The target was a single-stranded DNA-binding protein from Ruegeria, with the sequence: MAGINKVILVGNLGRDPQINEISIGKKVCNLSLATSERWKDRASGEPRSRTLWHSIAVYREDLVRVAEQLQKGAKVYVEGKIQTRSWSDKAGEKRYRTEVVLDGFACNLFKLEREQTNKQERPAESINAGSPKSNVDDWDLTDPPF

The starting design was a 65-residue minibinder, with the sequence: SSPYPEINVENMIAFLADLLKEKDFEDDKDIIKDIMKSLKENGKLSEKQQEKLEELVEKFIEKLQ

Predicted starting complex, target first:
């Protein structure tokens, strides 16, 4: 593979999952996912927020089963790839749709269970547990213990 | 291309249409319909409509979680 195509999203479903059959025995589950950013306006100091909406297309069968059981408002982790598809509409105009596609081995979907006041940390994120602990100047733990 | 604005609009309209069915948003029906009309006709919102949309999203997350 000549590059990296990875999208990671954490957000809330804006509606219940939409299931469609693509062909006999094959399903797609479409999710509408909202992610929100918050910041302070630099000039006014006022809190601001902006929500972006993402289309998720789930094709891998085991993940379709996970997606089917979700409901609107659910907080989810999504890992997939960005893809743009095209078609011609009834008027003959070319249309495009960009989605995050969950297909193949390098994707994930799961519900985040703890919503109250704290966000659940993803444990498998490679927490840089000393990623290259390259040499750090705080060597003063080099005090010999003896 | 830059398809994100169109995808955002479609998803926002669908979200709002579903909110019209929720009793917790009964008092918000007029503003929801106003926002949906702007999205369908212009593909964008005024700054005030955008702020109102963000309030609806916040309320949605609080009420359905």
């Amino acid at each position: 593979m000549a590059g990296i195509n990875k999208v990671i999203l954490v957000g809330n479903l804006g509606r219940d999952p939409q299931i469609n059959e693509i062909s006999i025995g094959k399903k797609v589950c479409n999710l509408s996912l909202a992610t929100s950013e918050r910041w302070k306006d630099r000039a006014s100091g006022e809190p601001r927020s902006r929500t972006l909406w993402h289309s998720i297309a789930v094709y891998r069968e085991d993940l379709v089963r996970v997606a089917e059981q979700l409901q609107k408002g659910a907080k989810v982790y999504v890992e997939g790839k960005i893809q743009t598809r095209s078609w011609s509409d009834k008027a003959g105009e070319k249309r495009y749709r960009t989605e995050v596609v969950l297909d193949g081995f390098a994707c994930n979907l799961f519900k985040l269970e703890r919503e109250q006041t704290n966000k659940q940390e993803r444990p498998a994120e490679s927490i840089n547990a000393g990623s290259p602990k390259s040499n750090v100047d705080d060597w003063d733990l080099t005090d010999p213990p003896f | 291309s830059s398809p994100y604005p169109e995808i955002n609009v479609e998803n926002m309209i669908a979200f709002l249409a579903d909110l019209l069915k929720e009793k917790d948003f009964e008092d918000d029906k007029d503003i929801i319909k106003d926002i949906m009309k702007s999205l369908k006709e212009n593909g964008k919102l005024s700054e005030k409509q955008q702020e109102k949309l963000e309030e609806l999203v916040e309320k949605f997350i609080e009420k359905l979680q």

The site lay mostly on the target's strands and extended into nearby loops. In binder helix 1, Asn8, Asn11, Met12 and Phe15 gathered around target Trp53. Asn8 also hydrogen-bonded to the backbone of that tryptophan, Asn11 hydrogen-bonded to target Ser55, and Phe15 covered target Gly14. From binder helix 3, Glu54 lay along target Ser49, Arg50 and Thr51, while Phe60 rested against target Gly14, Lys72 and Gly73. Salt bridges joined binder Glu10, Asp18, Glu22 and Glu58 to target Arg97, Arg15, Lys72 and Arg38, respectively.

All structures and binding outcomes described here were predicted, and none was measured. Each mutant was built from and compared with the working design, meaning the best sequence up to that point, initially the starting design.

The first mutant, I7V with E47D, left predicted affinity about the same. In helix 1, the smaller Val7 kept the contact that isoleucine had made with target Arg97. In helix 3, Glu47 had only grazed target Arg48, so there was probably little to lose when Asp47 made no lasting contact. Neither replacement was kept.

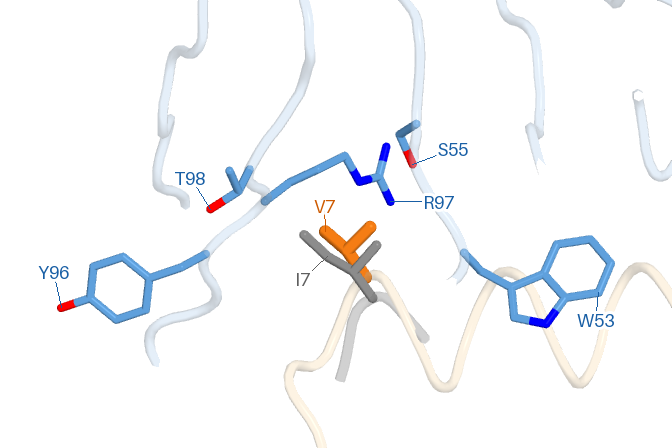
I7V is shown with the old side chain in gray, the new one in orange, and target Trp53, Ser55, Tyr96, Arg97 and Thr98 in blue. Dashes in these pictures mark polar contacts in a single prediction; some don't hold up in repeat predictions, and the text doesn't count them.

With E58Q and Q65L, computed binding went down sharply. Glu58 in helix 3 had paired with target Arg38, and the terminal Gln65 had hydrogen-bonded to the backbone of target Gly73. The mutant could not be placed reliably on the target. Glutamine lacks the charge for the first interaction and leucine the polar side chain for the second, so either loss may have contributed.

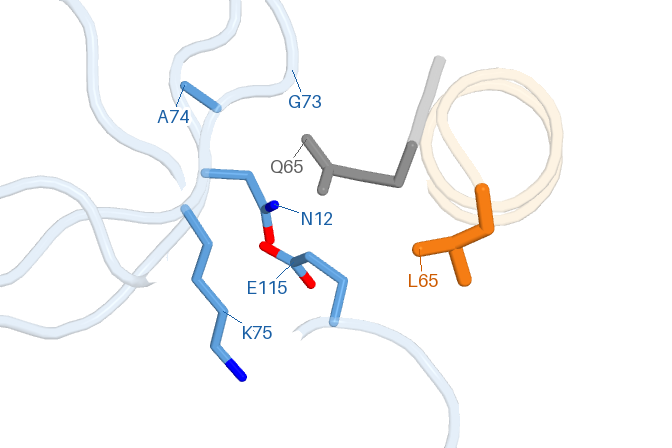
Q65L is overlaid on the working design's pose, near target Asn12, Gly73 and Lys75.

D27K made no appreciable difference to predicted affinity. Neither residue at this helix 2 position engaged the target steadily, which may be why reversing the charge was tolerated. Elsewhere, binder Asp18 lost its packing against target Arg15. The replacement was not carried forward.

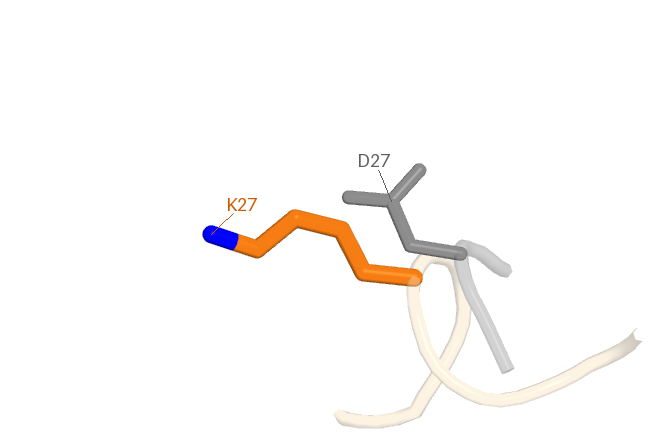
D27K is shown with no target residue near enough to be drawn.

With P5Y and N8Q, both in helix 1, predicted affinity rose. Gln8 preserved the asparagine's packing and backbone hydrogen bond with target Trp53 and also reached target Leu52. Position 5 had no stable contact before or after, although nearby binder Pro3 now lay against target Tyr96. The longer amide or a resettled start of the helix could have accounted for the gain. This mutant became the working design.

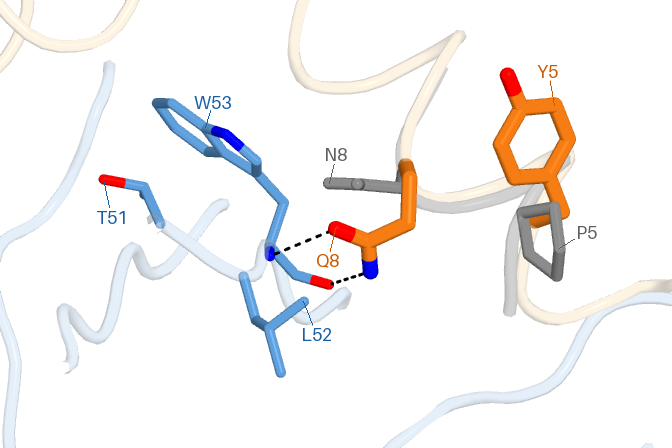
N8Q and P5Y are shown with target Thr51, Leu52 and Trp53.

F15L was expected to hurt binding severely. Phe15 had spanned target Gly14 and Trp53, and with leucine no dependable binding mode emerged. Glycine leaves the backbone exposed, and a broad, flat ring presumably covered that surface and the adjacent tryptophan better than a smaller, branched side chain could.

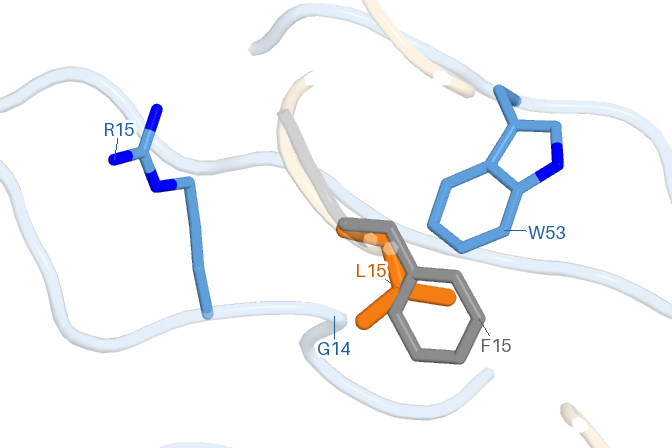
F15L is superimposed on the working design's pose, beside target Gly14, Arg15 and Trp53.

After L64A, computed binding went up. Near the end of helix 3, Leu64 had leaned on target Lys72, whereas Ala64 sat against target Gly73. A methyl group may have let the helix end fit more snugly against this part of the target. The replacement joined P5Y and N8Q in the working design.

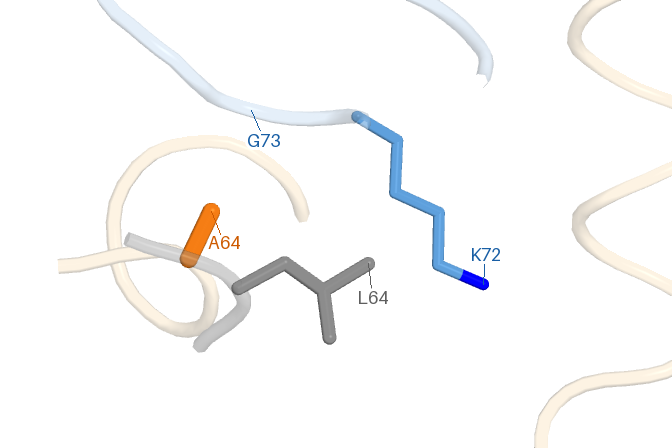
L64A is shown next to target Lys72 and Gly73.

When E54D and I61F were introduced into helix 3, predicted affinity fell. Asp54 kept the hydrogen bond to the backbone of target Thr51 and gained a salt bridge with target Arg50, but lost the bond to the threonine side chain. Ile61 had touched target Asn12, while Phe61 also spread over target Leu13, Gly14, Ala34 and Gly73. Binder Glu47 and Val57 gained contacts too. However, binder Gln8, Asn11 and Phe60 parted from target Leu52, Ser55 and Gly14, respectively, suggesting that the new contacts came at the expense of more useful ones.

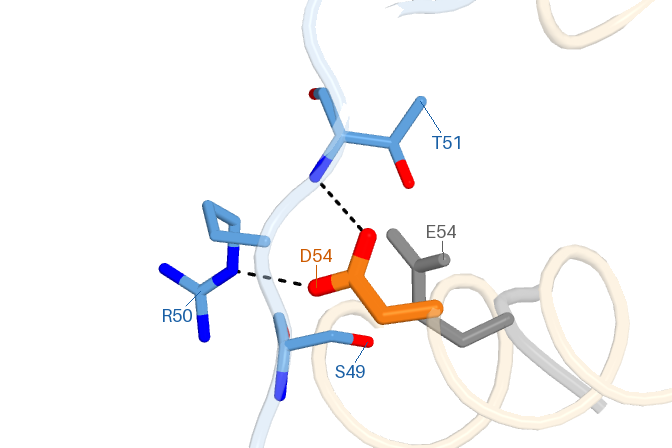
E54D is shown alongside target Ser49, Arg50 and Thr51.

The mutant carrying E6Y and E22L showed a large fall in predicted affinity. Glu6 in helix 1 had only brushed target Tyr96, and Tyr6 found no steady partner. In the following loop, Leu22 scarcely met target Lys72, with which glutamate had formed a salt bridge. The lost charge pair seemed the likelier cause, although the replacements were not separated.

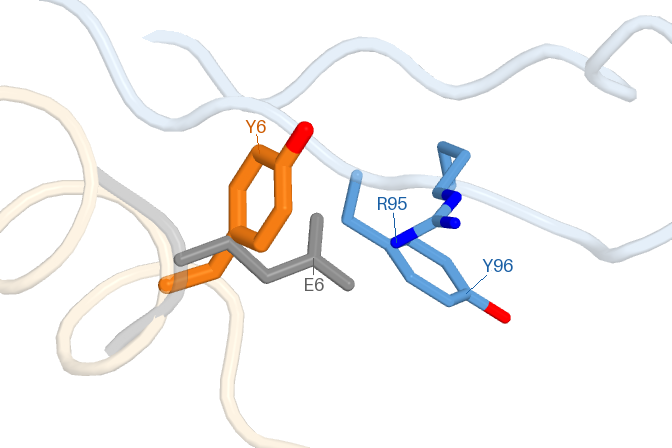
E6Y is shown near target Arg95 and Tyr96.

Together, F15V and D18V sent computed binding far down, and no trustworthy model of the complex resulted. The pair removed from helix 1 both the ring over target Gly14 and Trp53 and the acid that had packed and paired with target Arg15. Small, uncharged valine probably suited neither role.

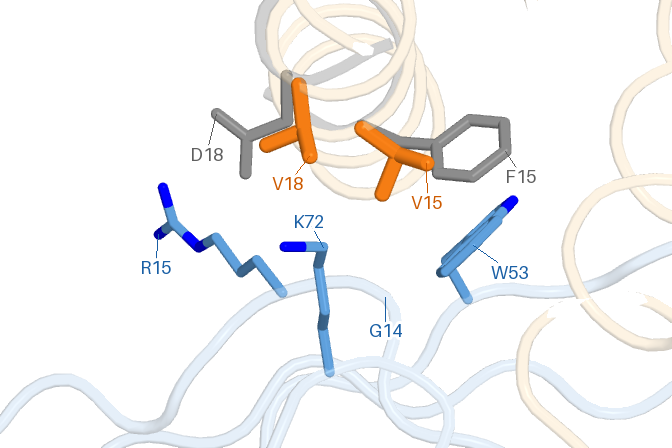
F15V and D18V are shown with target Gly14, Arg15, Trp53 and Lys72.

F15L was then paired with E22Q, and predicted affinity fell steeply. Along with losing the ring against target Gly14 and Trp53, the binder lost the charge that had paired with target Lys72, and its placement became uncertain. Because F15L had been so damaging alone, the effect of E22Q could not be judged.

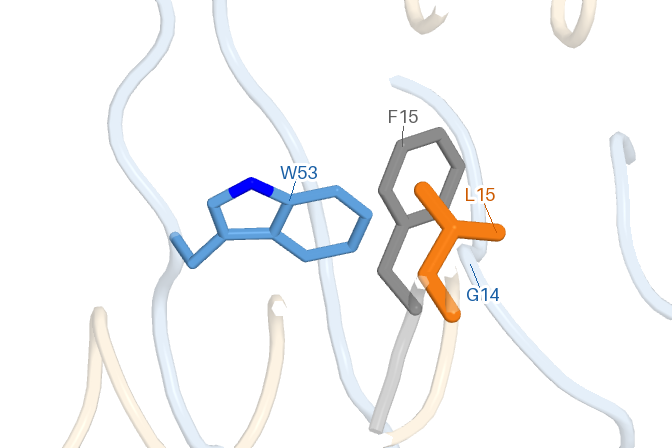
F15L is shown by target Gly14 and Trp53.

For E54M with F60Y, computed binding went down markedly, with no convincing docked arrangement. Methionine could not reproduce the hydrogen bonds from binder Glu54 to target Thr51. Tyrosine added a hydroxyl to the ring that had rested on target Gly14, Lys72 and Gly73, where there may have been no room for it. Either helix 3 replacement could have been responsible.

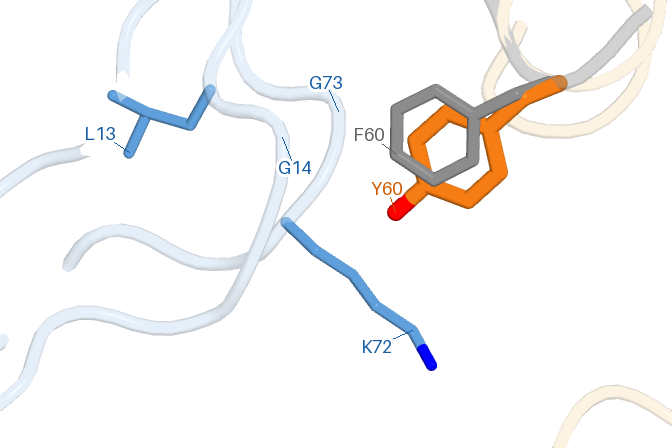
F60Y is laid onto the working design's pose, near target Leu13, Gly14, Lys72 and Gly73.

With E10A and E22D, predicted affinity held roughly level. Ala10 gave up the helix 1 salt bridge to target Arg97, while the shorter Asp22 maintained the one to target Lys72. This suggested that the former was dispensable and that either acid could supply the latter. The working design stayed as it was.

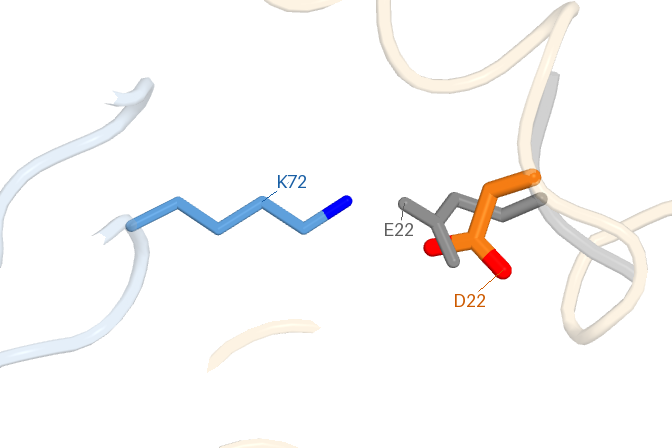
E22D is shown beside target Lys72.

E6V combined with E54N was expected to hurt binding. Val6 lost only a glancing contact with target Tyr96. Asn54 hydrogen-bonded to the backbone of target Ser49 and Thr51, but lacked glutamate's charge, its packing along that strand and its bond to the threonine side chain, which together may have explained the decline. Binder Ile7 and Gln50 also came away from target Arg97 and Arg50, respectively, while binder Val57 gained contact with target Thr51.

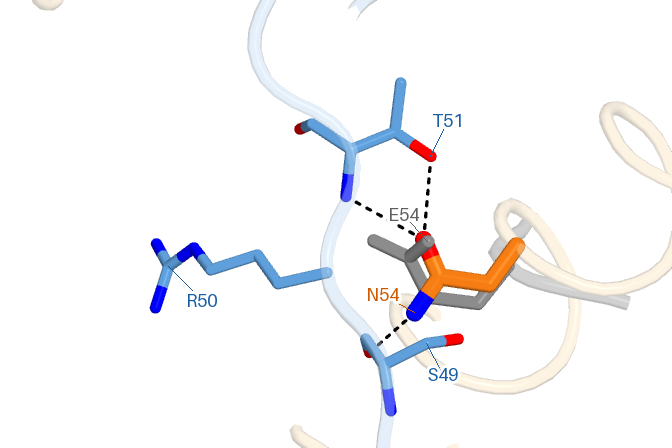
E54N is shown with target Ser49, Arg50 and Thr51.

M12N and Q50S brought a fall in predicted affinity. In helix 1, Asn12 offered target Trp53 a hydrogen bond in place of methionine's packing, possibly a poor exchange against a largely nonpolar ring. In helix 3, the short Ser50 no longer held the contact that glutamine had made with target Arg50. A new contact between binder Ile7 and target Thr98 apparently did not compensate.

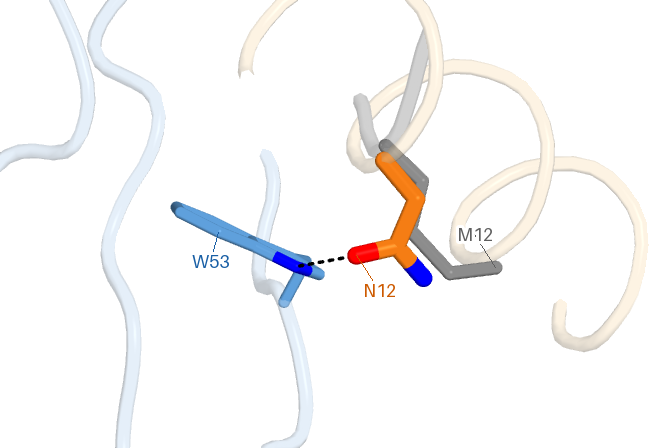
M12N is shown next to target Trp53.

When M12I accompanied E54S, computed binding went down drastically, and the binder's position could not be assigned with confidence. Branched isoleucine may have fitted target Trp53 less well than flexible methionine. Serine was uncharged and probably too short to follow target Ser49, Arg50 and Thr51 as glutamate had.

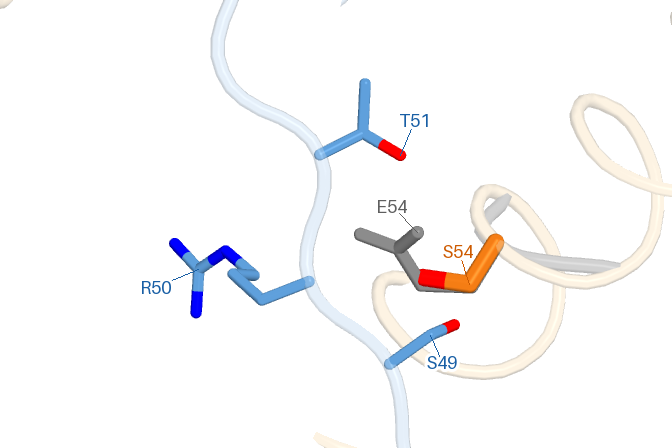
E54S is overlaid on the working design's pose, beside target Ser49, Arg50 and Thr51.

I7V together with D28Y was expected to help binding. Val7 lay against target Thr98, whereas isoleucine had touched target Arg97. Position 28, in helix 2, had no persistent contact with either side chain. Since I7V had made little difference earlier alongside E47D, the contacts did not clearly explain the gain. Both replacements entered the working design.

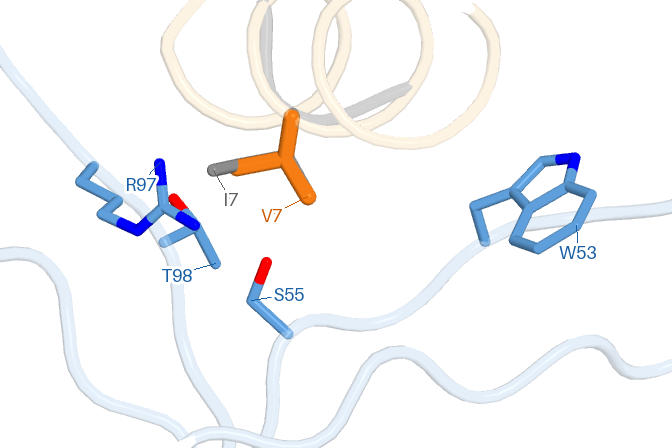
I7V is shown with the previous binder laid onto the new pose, near target Trp53, Ser55, Arg97 and Thr98.

In the mutant with E6I and F15I, predicted affinity fell a long way. Ile6, like glutamate, only skimmed target Tyr96. Ile15 still met target Gly14 and Trp53 and added target Arg15, but the binder shifted, so that its Asn11 lost a hydrogen bond to target Ser32 and its Ala14 left target Arg15. A branched aliphatic side chain again seemed unable to seat helix 1 as the aromatic ring did.

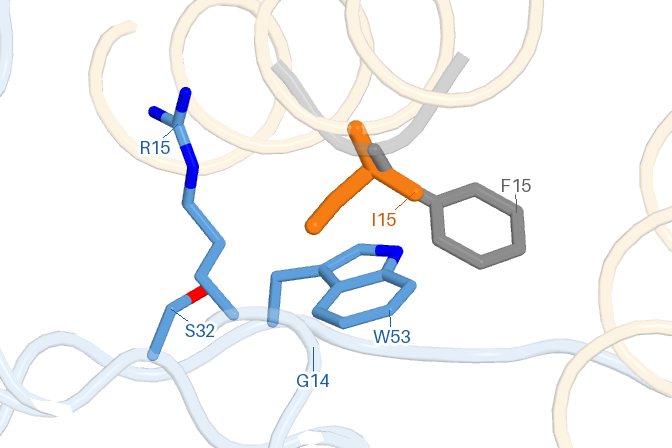
F15I is shown among target Gly14, Arg15, Ser32 and Trp53.

E54D with K63Y left computed binding essentially unchanged, although the binder moved on the target. Asp54 again kept the backbone hydrogen bond to target Thr51 and traded the side-chain bond for a salt bridge with target Arg50. Position 63, also in helix 3, had no regular partner before or after. Aspartate thus appeared tolerable, hinting that I61F had caused the earlier decline, though the backgrounds differed. Neither replacement was retained.

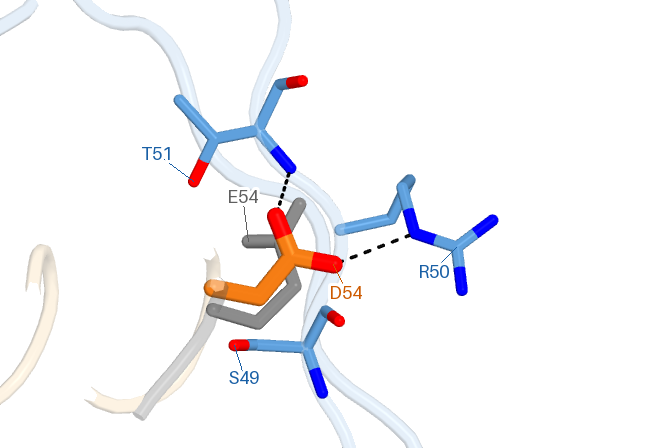
E54D is shown with the previous binder laid onto the new pose, beside target Ser49, Arg50 and Thr51.

The best design overall carried P5Y, I7V, N8Q, D28Y and L64A. Its interface was modelled with confidence, and its predicted affinity was far above that of the starting design. Its sequence was: SSPYYEVQVENMIAFLADLLKEKDFEDYKDIIKDIMKSLKENGKLSEKQQEKLEELVEKFIEKAQ

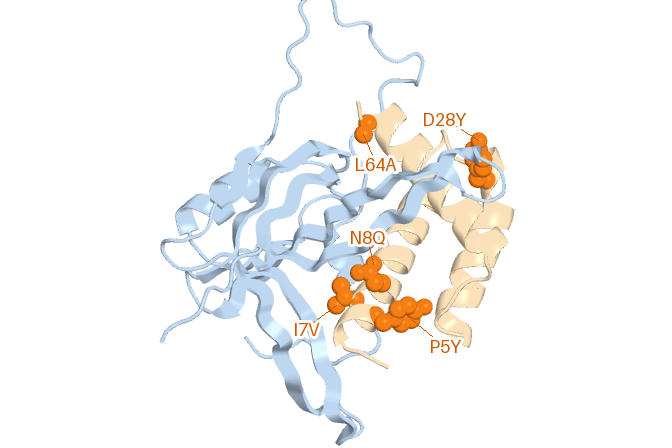
The whole final complex is shown with the target in pale blue, the binder in pale orange, and side chains that differ from the start as orange spheres.

Overall, the predictions favored a binder whose helix 1 closed around target Trp53. The clearest requirement was phenylalanine at binder position 15, over target Gly14 and Trp53, since every mutant with leucine, valine or isoleucine there fared far worse. Around it, the favored arrangement had glutamine at 8 bonding to the tryptophan's backbone, asparagine at 11 bonding to target Ser32 and Ser55, and flexible, nonpolar methionine at 12, although position 11 was never varied and the others were never changed alone. In helix 3, the predictions favored an acid at 54 along target Ser49 to Thr51, phenylalanine at 60, and a small side chain at 64 against target Gly73.

The best models also kept acids at binder positions 18, 22 and 58, facing target Arg15, Lys72 and Arg38, with either acid serving at 22, whereas the charge at 10 seemed optional. On the evidence of paired replacements, the predictions argued against neutralizing positions 18, 22, 54 or 58 and against enlarging the side chains at 60 or 61, even where a bigger residue touched more of the target.